# Editing a nanobody against a halobacterial predicted ester cyclase

The target, a predicted ester cyclase from Halobacteria (possibly one domain of it): MIIPENERLVRDFVADVLNDKRYDAITEYCHEDVVMHRPGDVDEVGLDAYIEHYRHLHRAFPDFHATIEDALADGDRVGLRLALTGTHEGELLGRAPTGTSVSFSAQIIYRLSDGRIAEEWHESDRLGLLRQLSAL

The starting nanobody: QVQLVESGGGLVQPGGSLRLSCVDSRSINRDDLMNWYRQAPGKERELVAALLPILGAEYADSVKGRFTISRDNAKNTVYLQMRDLKPEDTAVYYCNLIDIFTDEATPWGQGTQVTVSS

Computed backbone of the complex, before any changes:
Amino acid sequence: MIIPENERLVRDFVADVLNDKRYDAITEYCHEDVVMHRPGDVDEVGLDAYIEHYRHLHRAFPDFHATIEDALADGDRVGLRLALTGTHEGELLGRAPTGTSVSFSAQIIYRLSDGRIAEEWHESDRLGLLRQLSAL
Amino acid sequence: QVQLVESGGGLVQPGGSLRLSCVDSRSINRDDLMNWYRQAPGKERELVAALLPILGAEYADSVKGRFTISRDNAKNTVYLQMRDLKPEDTAVYYCNLIDIFTDEATPWGQGTQVTVSS
């Protein structure tokens, strides 16, 4: 089976960065001015912001794992449907670690340019995550 | 510089009431997670109340039934209404807002002192 090159690159990015926590690899997968789009017109720009996003996530969930449930590629875009899991072992959303195992979903569209990630549009079930962390 | 300002603390007798205010200079129509914390001398800062987007308010067991968190969007203000105050509620009280998508929190303010004297 032939997997589109952009899809293979994004699958490798998920494995190396999200799952294996190789933050140094981000400079190999992403453009220097990569843009991470967030709900509410909040954009983060550049490699340092992108790296800190994942470091923060992995401090909260040291065993974080992303499973690709669907992948679609069309032109310079790759869309992923992800299942995300982890154990709450670091401060997140103002909550001290609860030790709770969490499960939530995300969908991400990546745009690639010259074999590197240039942009992503990220949606995840942050409210569902917050509900699982409600342990006052 | 974006920073929340806490106010409304003071000296009160046991059983008394105070309303703390936390003023947000930014637009209040974001779906932020709103938190109140307290820090007693020699203790770590602890979360005592939170207002979750859509899901409502949560309270620490030690204050449940006595404290109420609320928001006035028109005034960019978060409130902590404290009733039936006890000496163990003596602390500096702090608020912050957290963006639930990025986990970015507002910087800590100076806080507001609440003292419940016997």
């Amino acid at each position: 089976m032939i997997i589109p090159e952009n899809e293979r690159l994004v699958r490798d990015f998920v494995a190396d960065v999200l799952n294996d926590k190789r933050y140094d690899a981000i400079t190999e997968y992403c453009h220097e001015d990569v843009v991470m789009h967030r709900p509410g017109d909040v954009d983060e720009v550049g490699l340092d912001a992108y790296i800190e996003h994942y470091r923060h996530l992995h401090r909260a969930f040291p065993d974080f794992h992303a499973t690709i449930e669907d992948a679609l590629a069309d032109g310079d875009r790759v869309g992923l449907r992800l299942a995300l899991t982890g154990t709450h072992e670091g401060e997140l959303l103002g909550r001290a670690p609860t030790g709770t195992s969490v499960s939530f979903s995300a969908q991400i569209i990546y745009r690639l340019s010259d074999g590197r990630i240039a942009e992503e549009w990220h949606e995840s079930d942050r409210l569902g995550l917050l509900r699982q962390l409600s342990a006052l | 510089q974006v920073q929340l300002v806490e106010s409304g603390g003071g000296l009160v007798q046991p059983g008394g009431s105070l309303r703390l205010s936390c003023v947000d200079s930014r637009s209040i129509n974001r779906d932020d997670l709103m938190n109140w914390y307290r820090q007693a001398p020699g203790k770590e800062r602890e979360l005592v109340a939170a207002l979750l987007p859509i899901l409502g308010a949560e309270y620490a067991d030690s204050v449940k039934g006595r404290f109420t968190i609320s928001r006035d969007n028109a005034k960019n203000t978060v409130y902590l209404q404290m009733r039936d105050l006890k000496p163990e509620d003596t602390a500096v009280y702090y608020c912050n807002l957290i963006d639930i998508f990025t986990d970015e929190a507002t910087p800590w303010g100076q806080g507001t002192q609440v003292t419940v004297s016997s």

Residues are numbered sequentially along each chain, not by an antibody scheme. The nanobody's CDR2 lay against target helix residues L127, L130 and R131, reaching R95, S134 and L136 nearby. Its CDR3 met target R38, P39, H56, L92, L93 and R126, so the site was largely leucines interspersed with arginines.

All structures and outcomes here were computed, not measured. Each mutant was compared with the reference, the best design up to that point.

## 1. P53→W

Computed binding for P53→W was essentially unaltered, and the edit was dropped. The CDR2 proline had only grazed target L127 and L130, and tryptophan, for all its size, found no lasting partner.

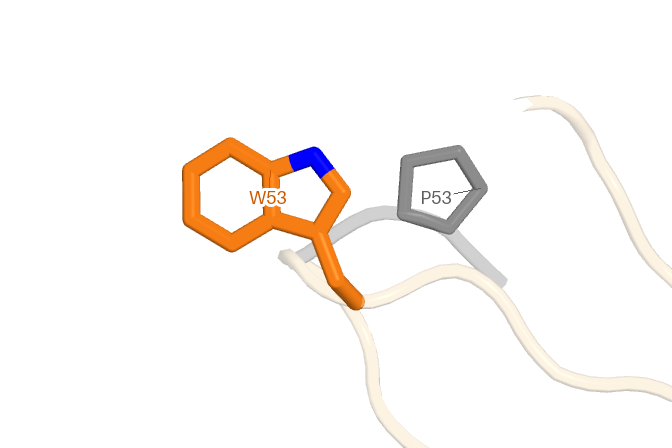
P53→W with the old binder laid onto the new pose, old side chain gray and new orange; target residues, blue in close-ups, are too distant to appear. These views use one predicted model apiece and draw its polar contacts as dashes; only those that persist from model to model count as bonds in the text.

## 2. L33→I

I'd call L33→I neutral for predicted binding, so leucine stayed. Both isomers rested against target L93 and L130, suggesting that this CDR1 contact was indifferent to where the side chain branched. A new hydrogen bond from binder Y37 to the backbone of target G94 brought no net benefit.

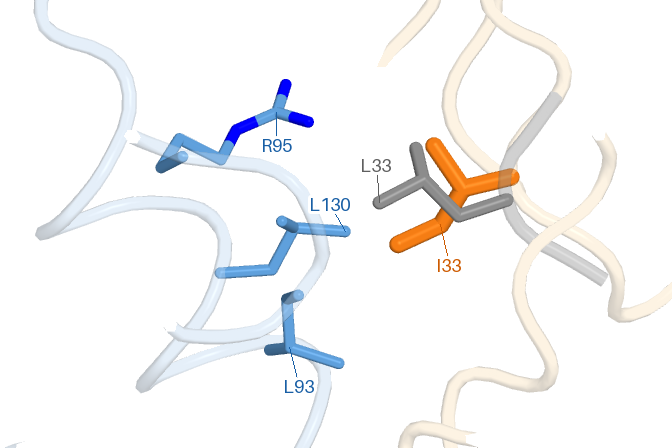
L33→I beside target L93, R95 and L130.

## 3. T102→S

The T102→S mutant was predicted to bind about as strongly as the reference, which stood. Serine leaned on target R38 as threonine had, so the methyl group at this CDR3 position seemed dispensable.

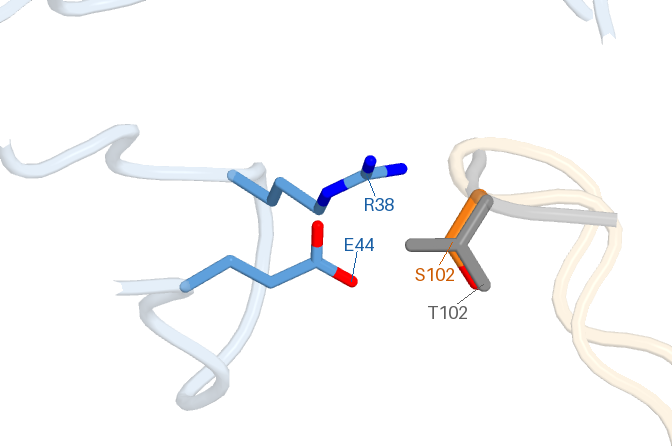
T102→S with target R38 and E44.

## 4. D99→N

Modelled binding after D99→N was on par with the reference, and aspartate was retained. Either residue merely brushed target L93 from CDR3. Binder F101 picked up a backbone hydrogen bond to target R38, without evident reward.

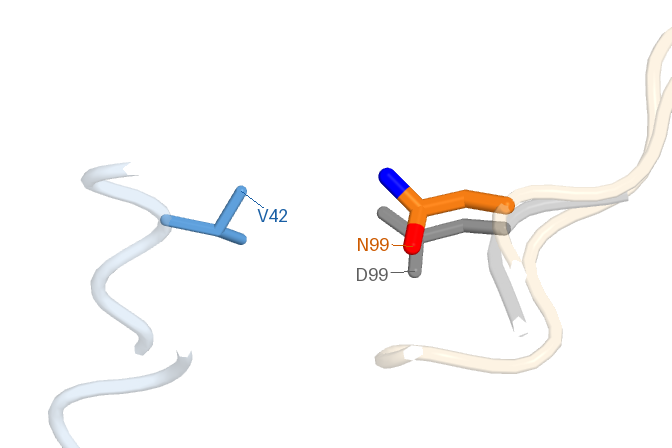
D99→N near target V42.

## 5. L55→D

For L55→D, computed binding hardly moved, and the edit was set aside. The CDR2 leucine had packed against target L127 and R131, whereas aspartate formed a salt bridge with R131. I read that as an even trade, since arginine offers both an aliphatic stem and a charged tip.

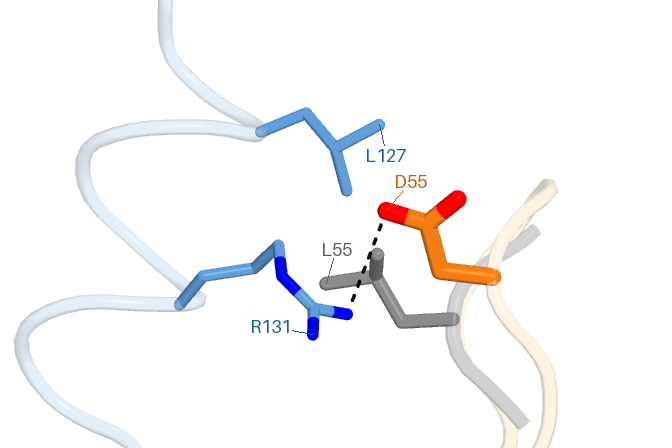
L55→D alongside target L127 and R131.

## 6. I100→Q + D103→N

I'd call I100→Q + D103→N a heavy loser for predicted binding, and neither edit was kept. Binder I100 had lain against target R126 and hydrogen-bonded to it through the backbone. Binder D103 had nestled among target H56, L92 and L93, hydrogen-bonding to H56 and the L93 backbone.

The mutant could not be placed reliably, so its contacts were unknown. Making position 100 polar or neutralizing 103 might have unseated CDR3, but the pair did not separate those possibilities.

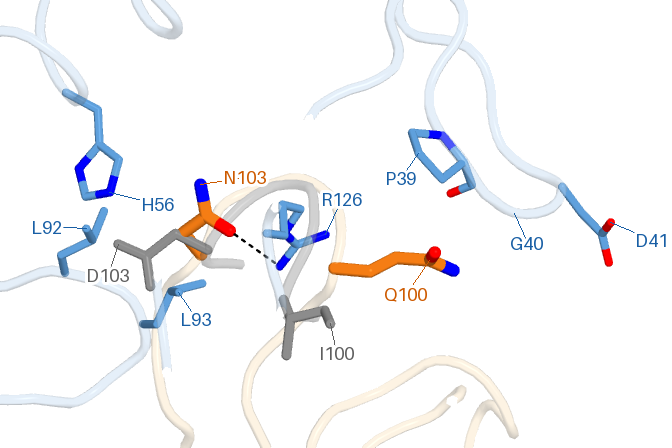
I100→Q + D103→N among target residues including H56, L92, L93 and R126.

## 7. E58→Q

The E58→Q mutant was predicted to bind more strongly and became the reference. In CDR2, glutamate had made a salt bridge with target R95 and a hydrogen bond to S134. Glutamine exchanged these for a hydrogen bond to R95 while still resting on target S134 and L136. Nearby, binder L55 took over from L52 against target L130.

A carboxylate is expensive to strip of water, and perhaps the salt bridge had not repaid that cost.

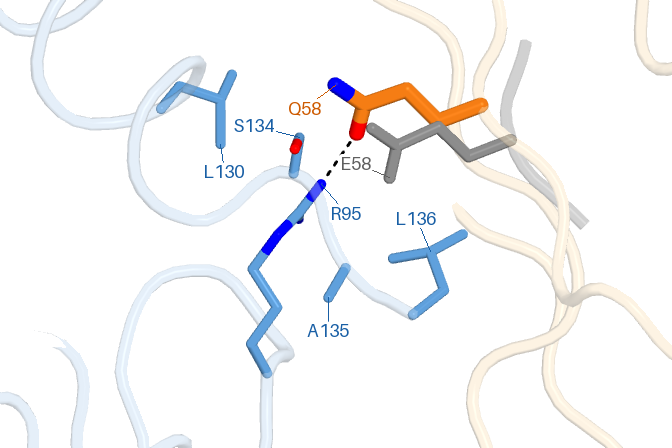
E58→Q with target R95, L130, S134 and L136.

## 8. D103→P

Modelled binding after D103→P was far worse, and the reference stood. The binder's aspartate had hydrogen-bonded to target H56 and the L93 backbone; with proline, no trustworthy arrangement emerged. Proline has neither a polar side chain nor a backbone NH, and it constrains the loop, so lost bonds or a distorted CDR3 could have been responsible.

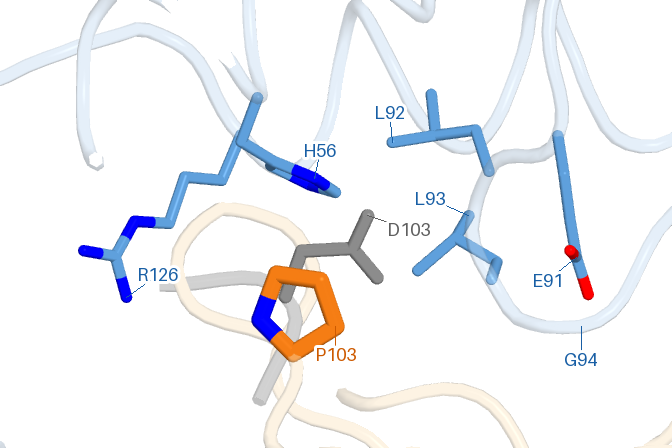
D103→P near target H56, L92, L93 and G94.

## 9. L33→E + F101→Y

Computed binding for L33→E + F101→Y was much weaker, and both edits were discarded. Binder L33 had touched target L93, and binder F101 had sat against target P39 and R126. The mutant's position was too uncertain to read contacts from. A charge beside a target leucine seemed the likelier trouble, but the added hydroxyl could not be cleared of blame.

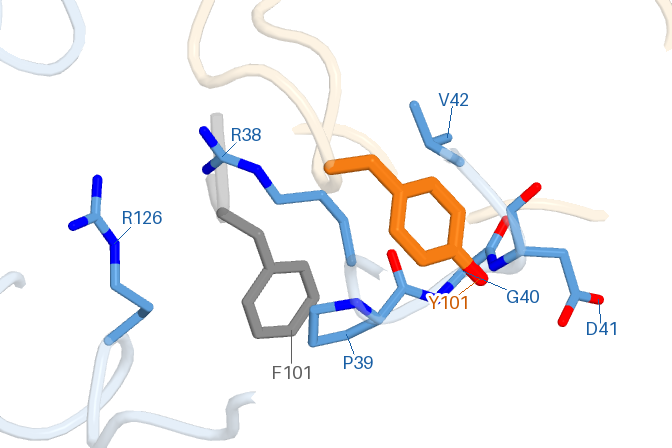
F101→Y with target R38, P39 and R126, the mutant laid onto the earlier design's pose.

## 10. L55→W + I100→Y

I'd count L55→W + I100→Y a large loss in predicted binding, and it went no further. In the reference, binder L55 lay on target L130 and R131, and binder I100 made its backbone hydrogen bond to target R126. No dependable complex was obtained for the mutant. Either aromatic might have crowded the target helix, though neither was tried alone.

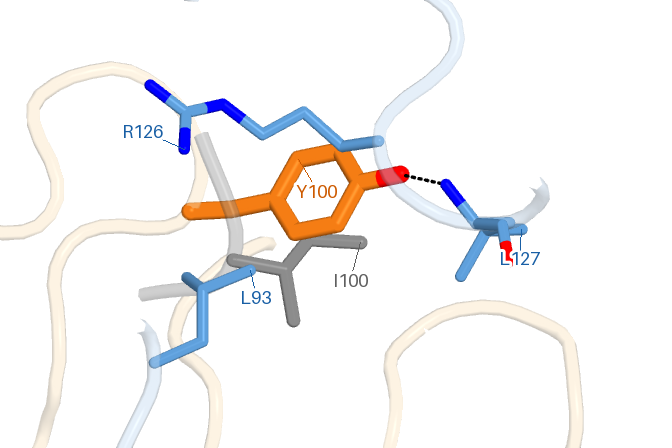
I100→Y beside target L93, R126 and L127.

## 11. A50→L

The A50→L mutant was expected to bind far less strongly, so alanine remained. That small CDR2 residue had scarcely reached target R95 and L136. Leucine did pack against L136, and binder L52 regained target L130, but binder Q58 lost its bond to target R95, while I54 and L55 came off target L127 and L130, respectively. The extra bulk apparently displaced its neighbours.

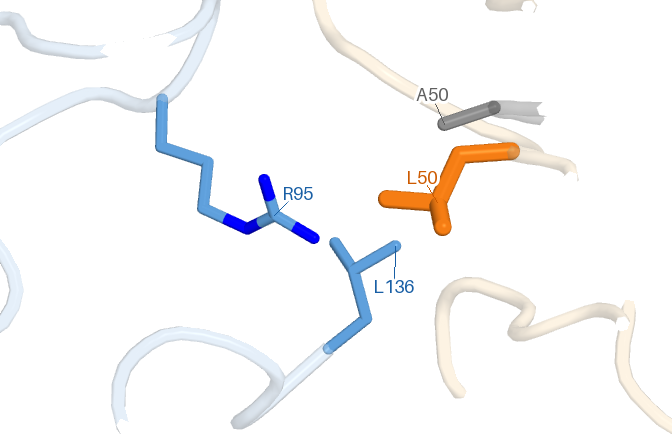
A50→L with target R95 and L136.

## 12. L52→W

Predicted binding after L52→W roughly matched the reference, and the edit was not adopted. Leucine had only skimmed target L127 and L130, whereas tryptophan spread across L93, R95, L130 and S134. Binder N35 also gained a hydrogen bond to target R95, but binder I54 left target L127. That loss may have offset the gains, though the contacts did not clearly explain the tie.

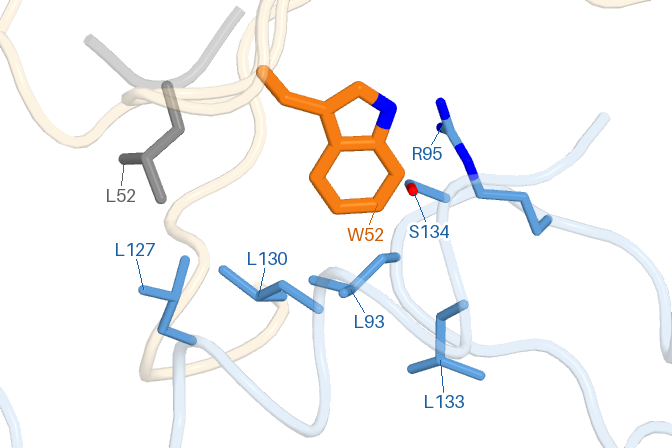
L52→W amid target L93, R95, L127, L130 and S134.

## 13. L52→I + E104→R

Computed binding for L52→I + E104→R was tighter, and both edits joined E58→Q in the reference. Isoleucine settled onto target L130, which leucine had hardly reached. In CDR3, E104 had sat close to the like charge of target E44, and arginine turned that encounter into a salt bridge.

Binder N35 also gained a hydrogen bond to the target L93 backbone, and binder Y37 and I100 met target G94 and R126, respectively, although binder L55 left target L130. Charge reversal was an appealing explanation, but neither edit was isolated, so the credit belonged to the pair.

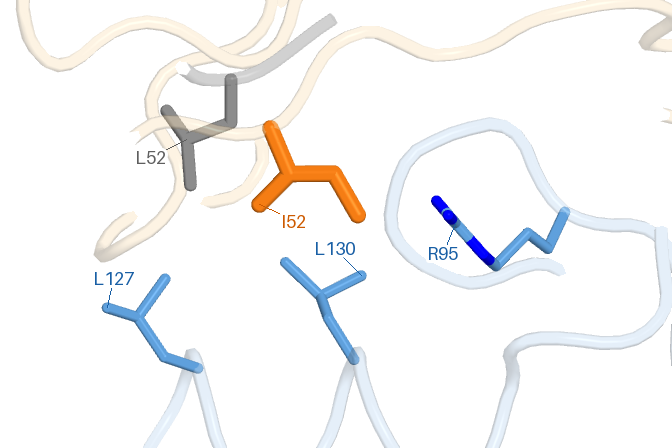
L52→I near target R95, L127 and L130.

## 14. T102→W

I'd rate T102→W neutral for predicted binding, and threonine stayed. Tryptophan extended the contact with target R38 to M36, E44 and H53. Binder D99 gained a salt bridge to R38, while binder A60 lost target L136. With serine also tolerated earlier, side-chain size seemed to matter little here.

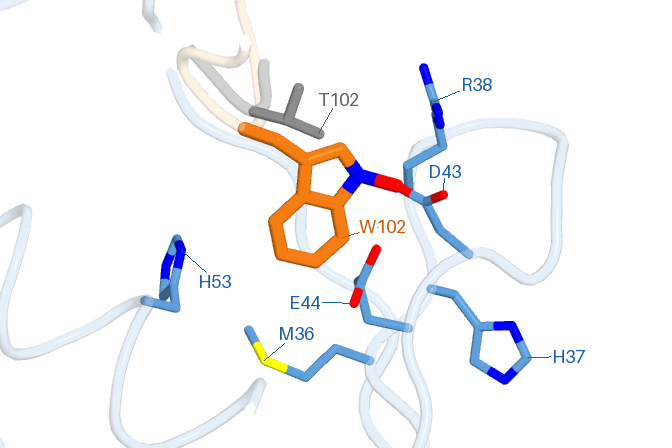
T102→W among target M36, R38, E44 and H53.

## 15. D31→F

The D31→F mutant was modelled to bind about as well as the reference and was not carried forward. Neither side chain engaged the target consistently from this CDR1 position. The bond from binder N35 to the target L93 backbone disappeared at no apparent cost.

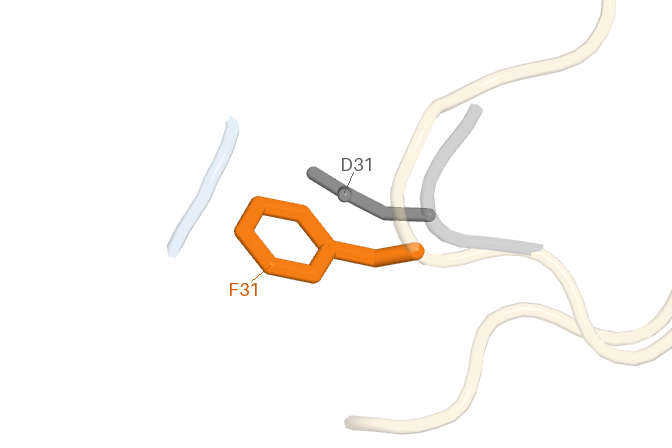
D31→F, with no target residue near enough to draw.

## 16. Q58→E

Predicted binding after Q58→E was worse, so glutamine was kept. In this reference it hydrogen-bonded to both target R95 and the L130 backbone. Glutamate recovered the salt bridge with target R95 and the bond to S134 but forfeited the backbone bond, and binder A60 slipped off target L136.

An amide can donate a hydrogen bond to a backbone carbonyl and a carboxylate cannot, which may have reinforced the preference for glutamine seen earlier.

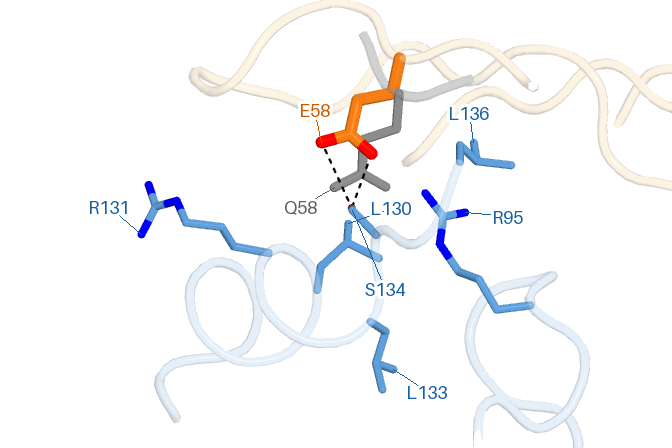
Q58→E beside target R95, L130, S134 and L136.

## 17. I98→T

Computed binding for I98→T was weaker, and isoleucine was retained. From CDR3 it had packed against target L93, which the shorter, more polar threonine only just reached. Binder N35, Y37 and A60 lost their contacts with target L93, G94 and L136, respectively. New packing by binder L33, L47 and I100 apparently could not make up for a looser fit around the target's L93 loop.

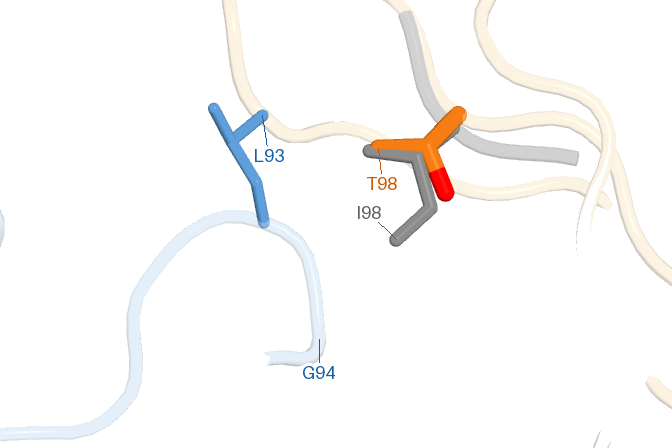
I98→T with target L93 and G94.

## The best design and what the target favored

The best design carried L52→I + E58→Q + E104→R and was predicted to bind far better than the starting nanobody.

Its sequence: QVQLVESGGGLVQPGGSLRLSCVDSRSINRDDLMNWYRQAPGKERELVAALIPILGAQYADSVKGRFTISRDNAKNTVYLQMRDLKPEDTAVYYCNLIDIFTDRATPWGQGTQVTVSS

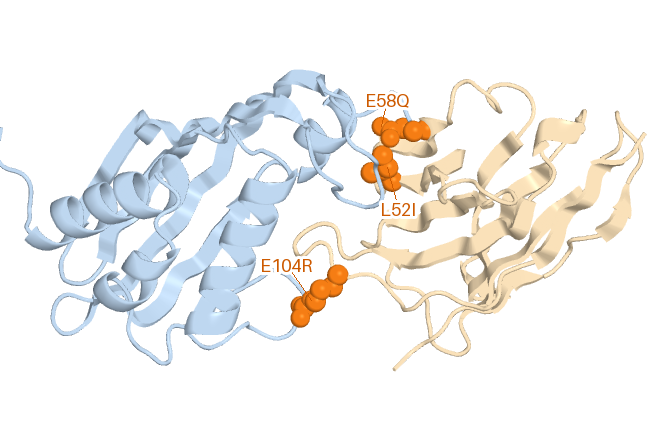
The whole final complex, target pale blue and binder pale orange, with the side chains from L52→I + E58→Q + E104→R as orange spheres.

The predictions favored aliphatic cover for the target's leucines. Binder L33 and I98 lay on L93; binder I52, I54, L55 and I100 along L127 and L130; and binder L47 and A60 on L136. Binder F101 supplied a ring against target P39 and R126.

Among the binder's polar positions, the best-supported preference was glutamine over glutamate at 58, facing target R95 and the L130 backbone. The predictions also favored keeping D103 against target H56 and the L93 backbone, and placing arginine at 104 opposite target E44, at least together with I52.

They argued against leucine's bulk at binder position 50, threonine at 98 and proline at 103, and against the pairs I100→Q + D103→N, L33→E + F101→Y and L55→W + I100→Y. Position 55 accepted a salt bridge in place of packing, and large aromatics at 31, 52, 53 or 102 bought no predicted affinity, even where they touched more of the target.